# Fitting an antibody Fv to an Acinetobacter ABM domain-containing protein

The site on this ABM domain-containing protein from Acinetobacter poses a problem of mixed chemistry. Its strands expose leucines and isoleucines among glutamines and charged side chains, with helices and loops alongside. A binder has to cover the nonpolar surface while compensating the polar groups for the water they lose.

Target sequence: MVKLSGQLICESEQELNIVIKCLPEHIKLTRQEQGCVSFEVKQSQNPLIWDVHEVFENRQSFENHQRRISGSVWGIKTQHIQRLYEITLD

Starting Fv: VH: QVQLVQSGAEVKKPGASVKVSCKASGYNIYLSLMNWMRQAPGQGLEWMGWILPHAGRTKYADKFQGRVTFTLDTSISTAYMELSRLRSDDTAVYYCARFNKYVNALDYWGQGTLVTVSS VL: DVVMTQSPLSLPVTLGQPASISCRSSQSLDLLLGQGHLHWYLQKPGQSPQLLIYKISDRFSGVPDRFSGSGSGTDFTLKISRVEAEDVGVYYCMQNVMTPYTFGQGTKLEIK

The two are predicted to dock like this:
Amino acid sequence: MVKLSGQLICESEQELNIVIKCLPEHIKLTRQEQGCVSFEVKQSQNPLIWDVHEVFENRQSFENHQRRISGSVWGIKTQHIQRLYEITLD
Amino acid sequence: QVQLVQSGAEVKKPGASVKVSCKASGYNIYLSLMNWMRQAPGQGLEWMGWILPHAGRTKYADKFQGRVTFTLDTSISTAYMELSRLRSDDTAVYYCARFNKYVNALDYWGQGTLVTVSS
Amino acid sequence: DVVMTQSPLSLPVTLGQPASISCRSSQSLDLLLGQGHLHWYLQKPGQSPQLLIYKISDRFSGVPDRFSGSGSGTDFTLKISRVEAEDVGVYYCMQNVMTPYTFGQGTKLEIK
């Protein structure tokens, strides 16, 4: 299993609005991917901070996810929003 | 003109604590990730962790967990690193550095603070 | 932890000649796309580190165009097309894809 946890960190309302607008489609597409076990992105008590938890069956499914998002609307529009992630294999 | 100015050199005995300050100017310290590194004499660089002030979050490298604390006073634009239960192998130059999300890297570093731990 | 291994550790170079520094990571740095997680720093004698190259190949502000970075996956290279006296110091690669963030051991560049 590949587990990712961490934060997506908005620094402005402009960045927050991009996340709010783009996140629903990103969640939908990610949960439809083969090997996506769970995918949760929840706004924290601080509205600018989003807590991220992802679980994929294996390294290949996680790498496939990363390739898909790199060219997606989500990946392009949120590319400058700070991410602080930790990845655990197995 | 981003600048990080650190507190002066310190000499400590084993078992003591040290608190290094890092005063920021030229940007908003509250919105930026602050990282701490150290460099033992003649050695390479070692990452100690970061503080993200507006999220109220910290991350410490496992080897420092339980001994290090990062804090920040936004009213004076100053970050702090406190390391407790000092040992002789904690002798190093300690650096603060700003994370710049647009380059995804540490772009500006403080001048360094030598902490010497000797009996 | 991701181990960053630099080669060579000592690099004597004649002025005006090219130099090349290798950095290899123990794990692929391509796991999180869109950010580029391999950076190069120069620590000149008696100074703090300064950012040289970010996101594998992008030069930081004020860095001369004789510096270039390349690579992907686990293998990365810093090149200096014509070494100048001001280039003396210790070069570090650094990854920030996984905590703890880690640096290479350093490559000491000297003019011979």
């Amino acid at each position: 299993m590949v587990k990712l946890s961490g934060q997506l960190i908005c620094e402005s309302e402009q960045e927050l609005n991009i996340v709010i607008k783009c996140l629903p489609e990103h969640i939908k597409l990610t949960r439809q991917e083969q090997g996506c076990v769970s995918f949760e992105v929840k706004q924290s008590q601080n509205p600018l901070i989003w807590d991220v938890h992802e679980v994929f069956e294996n390294r290949q499914s996680f790498e496939n996810h990363q390739r898909r998002i790199s060219g997606s609307v989500w990946g392009i529009k949120t590319q400058h929003i700070q991410r602080l992630y930790e990845i655990t294999l197995d | 003109q981003v600048q990080l100015v650190q507190s002066g050199a310190e000499v400590k005995k084993p078992g003591a604590s040290v608190k290094v300050s890092c005063k920021a100017s030229g940007y908003n310290i509250y919105l930026s990730l602050m990282n701490w590194m150290r460099q033992a004499p003649g050695q390479g660089l070692e990452w100690m962790g970061w503080i993200l002030p507006h999220a109220g979050r910290t991350k410490y490298a496992d080897k420092f967990q339980g001994r290090v604390t990062f804090t920040l006073d936004t009213s004076i634009s100053t970050a702090y690193m406190e390391l407790s239960r000092l040992r002789s192998d904690d002798t190093a130059v300690y650096y603060c550095a700003r994370f710049n999300k647009y380059v995804n890297a540490l772009d500006y570093w403080g001048q360094g603070t030598l902490v010497t731990v000797s009996s | 932890d991701v181990v960053m291994t630099q080669s060579p550790l000592s690099l004597p170079v004649t002025l005006g000649q090219p130099a090349s520094i290798s950095c290899r990571s123990s794990q692929s740095l391509d796991l999180l796309l869109g950010q580029g997680h391999l950076h190069w720093y120069l620590q000149k004698p008696g100074q703090s580190p300064q950012l040289l190259i970010y996101k594998i190949s992008d030069r930081f502000s004020g860095v001369p165009d004789r510096f270039s970075g390349s690579g992907s996956g686990t293998d990365f290279t810093l090149k200096i097309s014509r070494v100048e006296a001001e280039d003396v110091g210790v070069y570090y690669c650094m990854q920030n894809v996984m905590t703890p963030y880690t640096f290479g051991q350093g490559t000491k560049l000297e003019i011979k």

All structures and binding effects here are computed rather than measured. Numbering is sequential along each chain and follows no antibody scheme. Binder residues are labelled VH or VL, and unlabelled residues are the target's. Each variant is built on and compared with the current lead, initially the starting Fv.

## 1. VH F99G + VL L32F

This variant scores below the starting Fv, which remains the current lead. Glycine has no side chain to replace the ring of VH Phe99 against Gln82, and VH Lys101 loses its salt bridge to Glu15. VL Phe32 keeps leucine's contact with Ile87 but not with Tyr85. Either substitution could account for the decline.

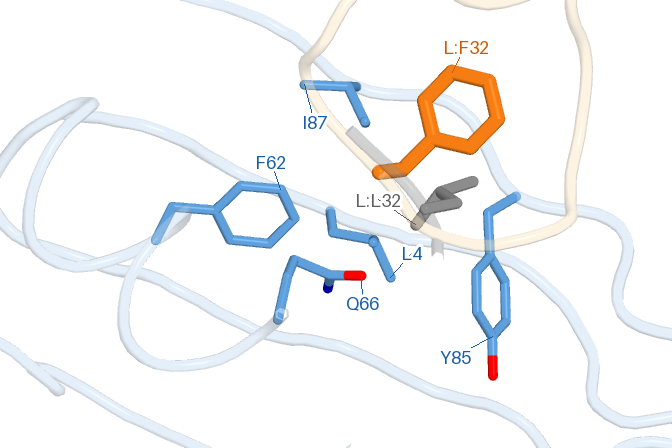
VL L32F near target Tyr85 and Ile87, with the old side chain gray, the new one orange and target residues blue. These views use one predicted model apiece and draw its polar contacts as dashes; only those that persist from model to model count as bonds in the text.

## 2. VH F99L + VL V97L

The pair is predicted to be beneficial and gives the new current lead. VH Leu99 only grazes Gln82, while VL Leu97 adds a light touch on Ile87 to valine's on Tyr85. Nearby, VL Leu31 gains Leu89 and VL Leu32 gains Phe62. This extra nonpolar packing may outweigh the lost salt bridge between VH Lys59 and Glu86.

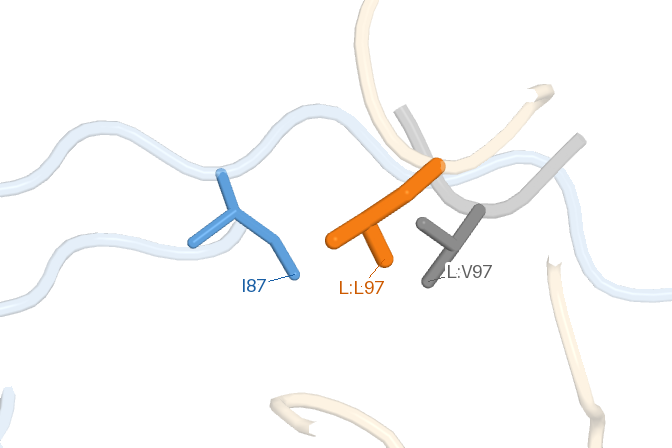
VL V97L beside target Ile87.

## 3. VH L33F + VL L32Q

This variant is expected to be a much weaker binder and is dropped. VH Phe33 retains Leu84 and adds Gln82, but VH His54, VH Ala55 and VH Arg57 lose contacts with Cys10, Ile49 and Asp51, respectively, perhaps because the larger ring displaces their loop. VL Gln32 gives up Phe62 and places an amide against Tyr85 and Ile87, where it gains no hydrogen bond.

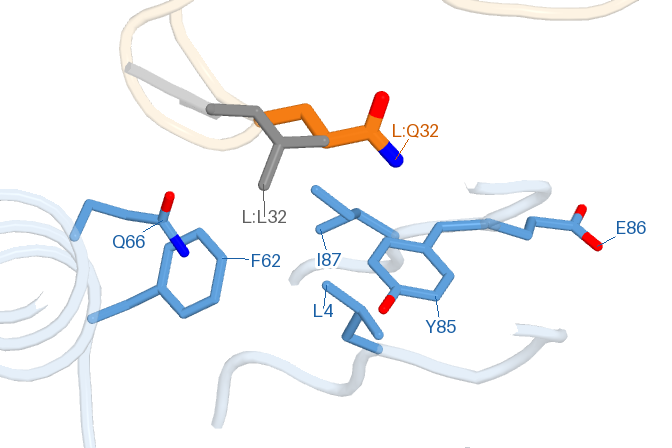
VL L32Q among target Phe62, Tyr85 and Ile87.

## 4. VH L52I + VL L31F

These substitutions are computed to be unfavorable, so the current lead stands. VH Ile52 keeps Ile9 and adds Leu84. VL Phe31 holds Leu89 but leaves Ile87 for the helix residues Arg59 and Phe62, while VL Ser28 loses its hydrogen bond to Arg59. The ring may unsettle a loop that leucine fits more closely.

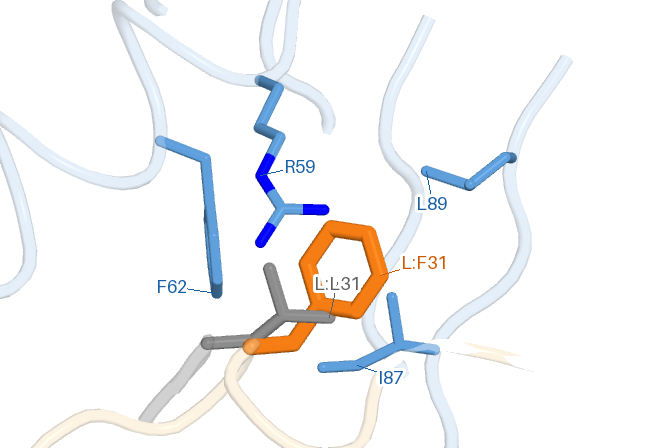
VL L31F with target Arg59, Phe62, Ile87 and Leu89.

## 5. VL Q35E + VL T99R

The combination is predicted to destabilize the complex greatly and is discarded. VL Arg99 replaces threonine's hydrogen bond to Glu86 with a salt bridge, and VL Glu35 loses glutamine's faint contact with Arg83. Meanwhile, VH Lys101 lets go of Glu15 and the His80 backbone, and VH His54 of the Cys10 backbone. A new charge pair apparently cannot offset these wider losses.

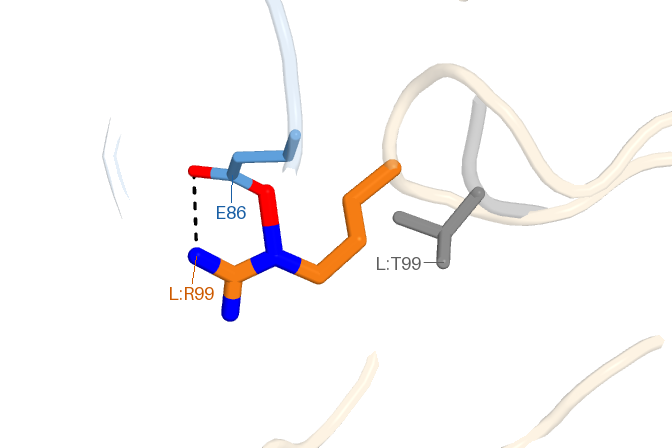
VL T99R beside target Glu86.

## 6. VH L52F + VH K101R

This pair is predicted to be neutral and is not kept. VH Arg101 preserves lysine's salt bridges to Glu11 and Glu15 and its hydrogen bond to the His80 backbone, as suits another long cation. VH Phe52 extends from Ile9 to Gln82 and Leu84, but VH Ala55 loses Ile49. Gains and losses may cancel.

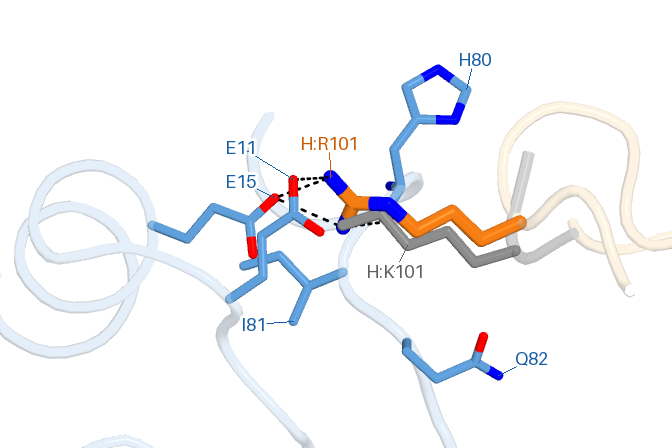
VH K101R with target Glu11, Glu15 and His80.

## 7. VL L33P + VL Q35Y

The variant scores about level with the current lead, which stays. VL Pro33, lacking an amide hydrogen, loses leucine's backbone hydrogen bond to Gln66, and the packing against Arg67 also goes. VL Tyr35 turns a marginal contact with Arg83 into packing and a hydrogen bond. One substitution plausibly pays for the other.

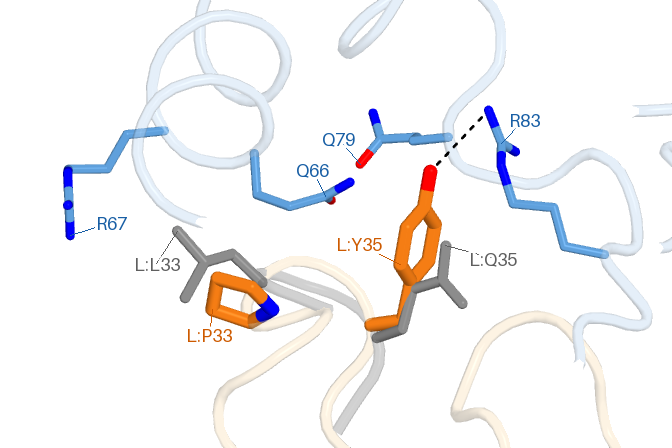
VL L33P + VL Q35Y near target Gln66, Arg67 and Arg83.

## 8. VH W50Y + VH L99F

Expected to be a stronger binder, this variant becomes the current lead. VH Tyr50 covers Leu84 as tryptophan does, and VH Phe99 restores packing against Gln82. VH Arg57 trades its Asp51 salt bridge for a hydrogen bond to Gln7 and contact with Leu84, possibly using room left by the smaller VH Tyr50. Neither substitution can be credited alone.

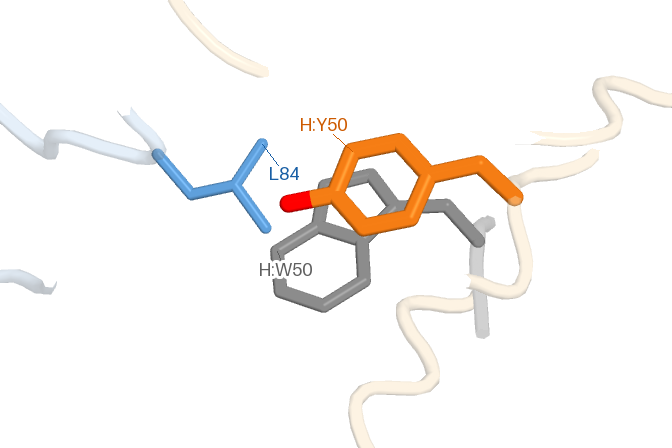
VH W50Y against target Leu84.

## 9. VH A55T + VL T99K

The pair is predicted to be strongly deleterious and is set aside. VH Ala55 nestles against Ile9 and Ile49, whereas the bulkier threonine merely skims Asn46 and Ile49. VL Lys99 bonds to the Tyr85 backbone and abandons threonine's hold on Glu86, despite its complementary charge. Both positions seem to suit compact side chains.

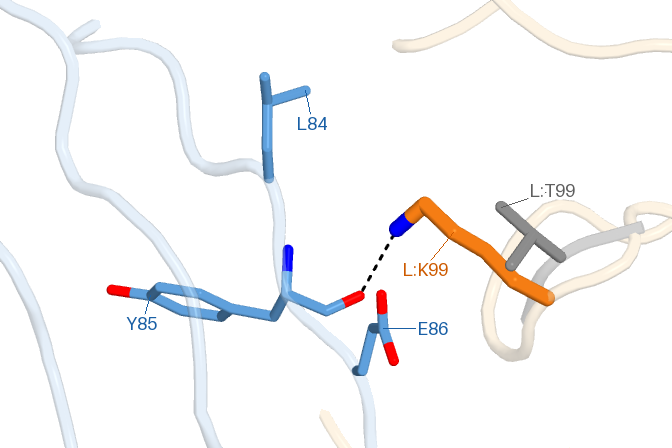
VL T99K alongside target Leu84, Tyr85 and Glu86.

## 10. VH Y50T + VH K59V

This variant scores far below the current lead and goes no further. VH Thr50 hardly reaches Leu84, which the tyrosine ring covers. VH Val59, like the lysine it replaces, makes only marginal contact. The missing ring is the likelier cause, although VH Arg57 also loses its Gln7 hydrogen bond and VL Leu31 leaves Ile87.

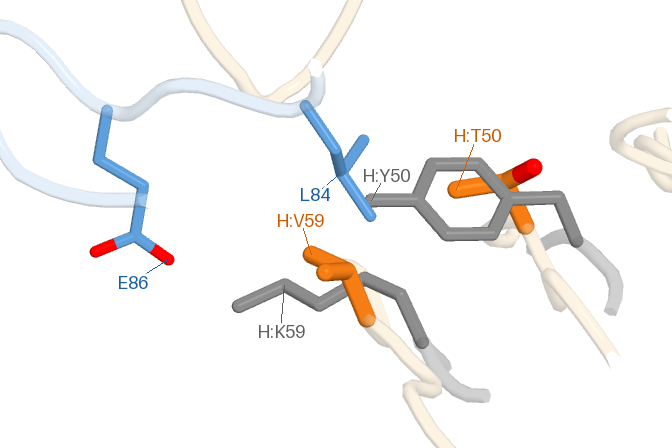
VH Y50T + VH K59V near target Leu84 and Glu86.

## 11. VL L32N + VL M98F

A weaker binder is expected here, and neither substitution is retained. VL Phe98 rests on Ile87 just as methionine does. VL Asn32, however, forfeits leucine's packing against Phe62 and Ile87 and only brushes Gln66. A short polar amide is probably a poor match for this hydrophobic patch.

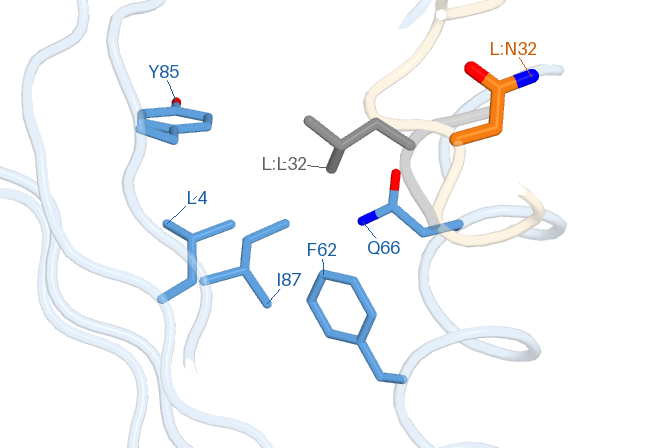
VL L32N among target Phe62, Gln66 and Ile87.

## 12. VH K101R + VL L33Y

The predicted effect is neutral, leaving the current lead in place. VH Arg101 again keeps the bonds to Glu11, Glu15 and His80, suggesting that either cation serves. VL Tyr33 exchanges leucine's contacts with Gln66 and Arg67 for packing against Ser70. The contacts do not explain why that exchange brings no net penalty.

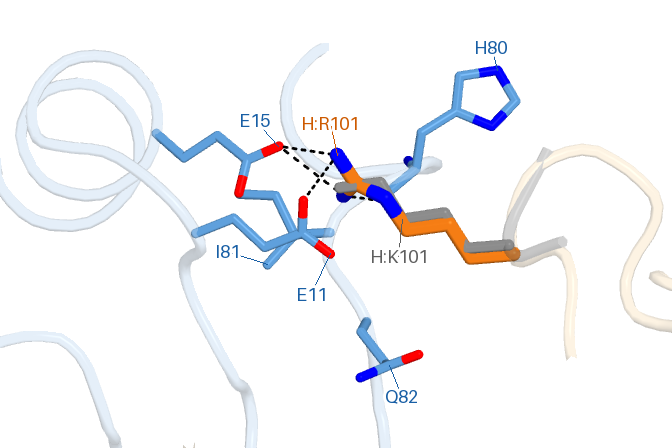
VH K101R facing target Glu11, Glu15 and His80.

## 13. VH L52V + VH A55S

Together these are predicted to destabilize the complex, and both are dropped. The shorter VH Val52 scarcely reaches Ile9, where leucine packs. VH Ser55 loses alanine's contacts with Ile9 and Ile49 and finds no steady partner for its hydroxyl. Uncovering these isoleucines is a likely cost.

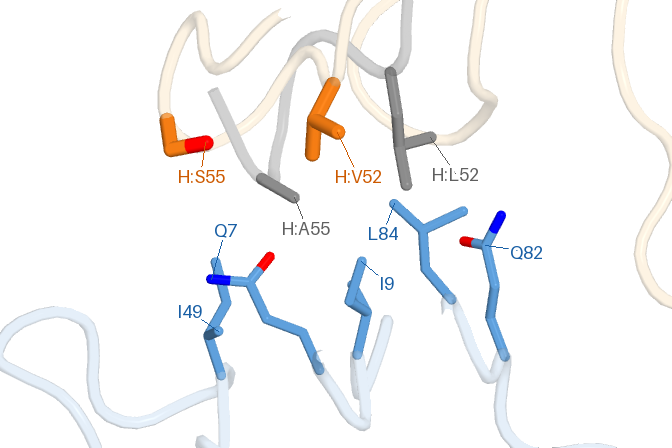
VH L52V + VH A55S near target Ile9, Ile49 and Leu84.

## 14. VL S28Q + VL Q35Y

This pair is computed to be favorable and is carried forward in the current lead. The longer VL Gln28 forms a hydrogen bond to Arg59, which serine only grazes. VL Tyr35 replaces a faint touch on Arg83 with hydrogen bonds to that residue and the Gln79 backbone. Greater polar reach may help at both positions, and VL Leu33 also gains Ser70.

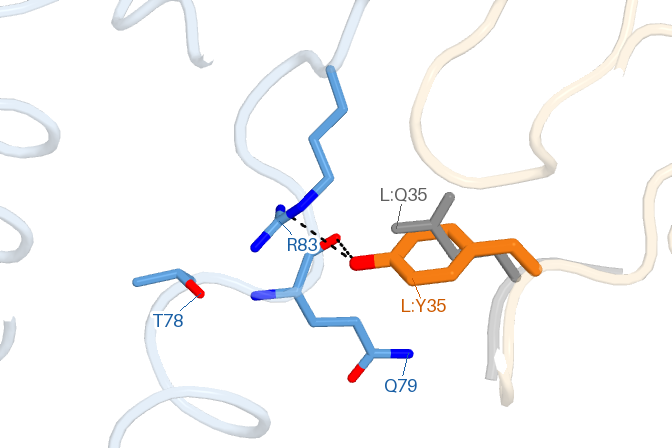
VL Q35Y with target Thr78, Gln79 and Arg83.

## 15. VH L52D + VL L32F

Computed to be highly unfavorable, this variant is discarded. VH Asp52 leaves Ile9 and lies against Leu84, probably at the price of stripping water from a carboxylate. VL Phe32 keeps Ile87 and spreads over Leu4, Gln66 and Tyr85, but loses Phe62. Broader contact need not mean a closer fit.

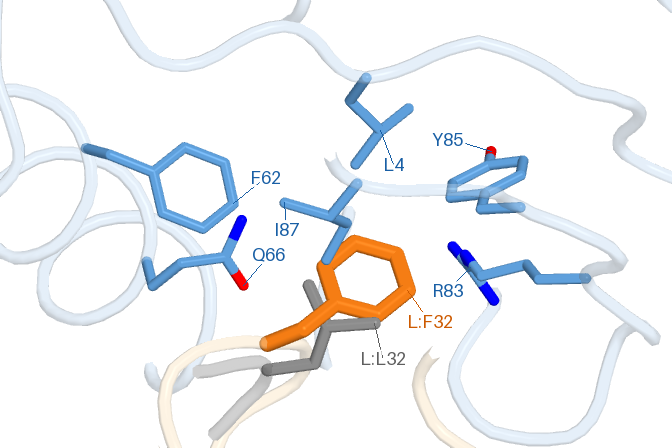
VL L32F among target Leu4, Phe62, Gln66, Tyr85 and Ile87.

## 16. VH R57T + VL L31V

The result scores far below the current lead, which is unchanged. VH Thr57 still hydrogen-bonds to Gln7 but lacks arginine's packing against Gln7 and Leu84. VL Val31 loses Leu89 and retains only a trace of contact with Ile87. Both side chains appear too short to cover the strands.

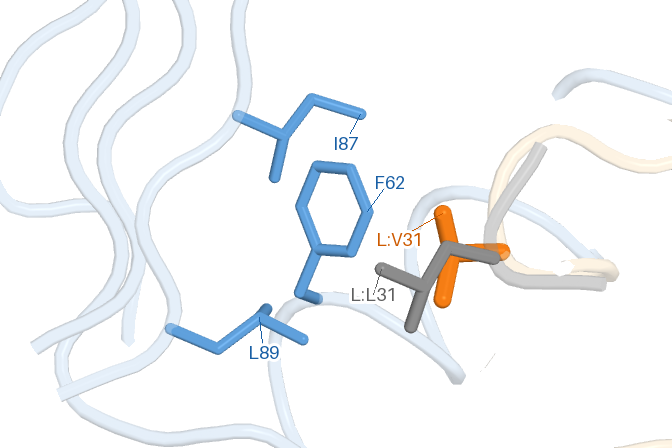
VL L31V near target Phe62, Ile87 and Leu89.

## 17. VL Q28R + VL L32I

These substitutions are predicted to be deleterious and are not adopted. VL Arg28 gains a salt bridge to Glu63 but puts a positive charge beside Arg59, in place of glutamine's hydrogen bond. VL Ile32 keeps Ile87 and loses Phe62. Charge repulsion, altered branching or both may be responsible.

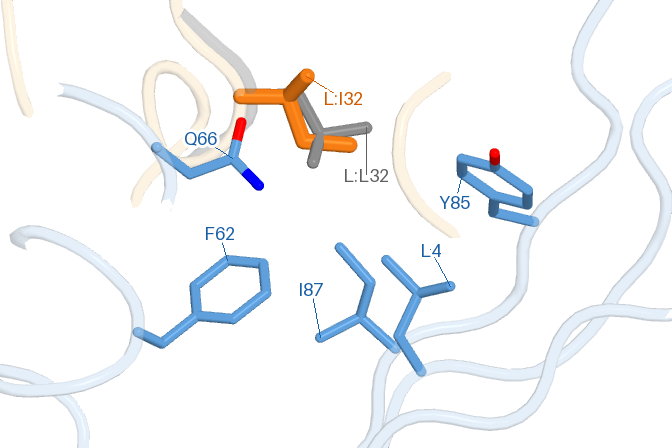
VL L32I beside target Phe62 and Ile87.

## What this target wants from a binder

Variant 14 is the best overall and scores far above the starting Fv. It differs by VH W50Y + VL S28Q + VL Q35Y + VL V97L, with VH position 99 back at phenylalanine.

Final Fv: VH: QVQLVQSGAEVKKPGASVKVSCKASGYNIYLSLMNWMRQAPGQGLEWMGYILPHAGRTKYADKFQGRVTFTLDTSISTAYMELSRLRSDDTAVYYCARFNKYVNALDYWGQGTLVTVSS VL: DVVMTQSPLSLPVTLGQPASISCRSSQQLDLLLGYGHLHWYLQKPGQSPQLLIYKISDRFSGVPDRFSGSGSGTDFTLKISRVEAEDVGVYYCMQNLMTPYTFGQGTKLEIK

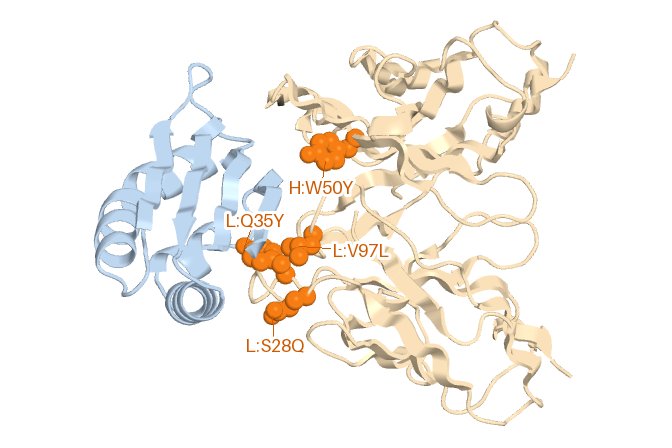
The final complex, with the target pale blue, the binder pale orange and side chains that differ from the start as orange spheres.

The final interface is predicted with confidence, but every variant changes two residues, so preferences at single positions remain inferences.

The predictions favor closely fitted nonpolar cover. VL Leu31, VL Leu32, VL Leu97 and VL Met98 surround Ile87, with VL Leu31 also reaching Leu89 and VL Leu32 reaching Phe62. Leu84 takes the ring of VH Tyr50, together with VH Leu33 and the long side chain of VH Arg57, while VH Phe99 lies against Gln82. Ile9 suits a sizeable hydrophobe at VH 52 beside a small alanine at VH 55.

Around these patches, the predictions favor well-placed polar partners: a cation at VH 101 for Glu11 and Glu15, VH His54 for the Cys10 backbone, VL Thr99 for Glu86, VL Gln28 for Arg59, and VL Tyr35 for Gln79 and Arg83. They argue against replacing leucine at VL 31 or VL 32, even with another hydrophobe, and against short side chains at VH 50 or VH 57, a carboxylate at VH 52, a hydroxyl at VH 55 or a long cation at VL 99.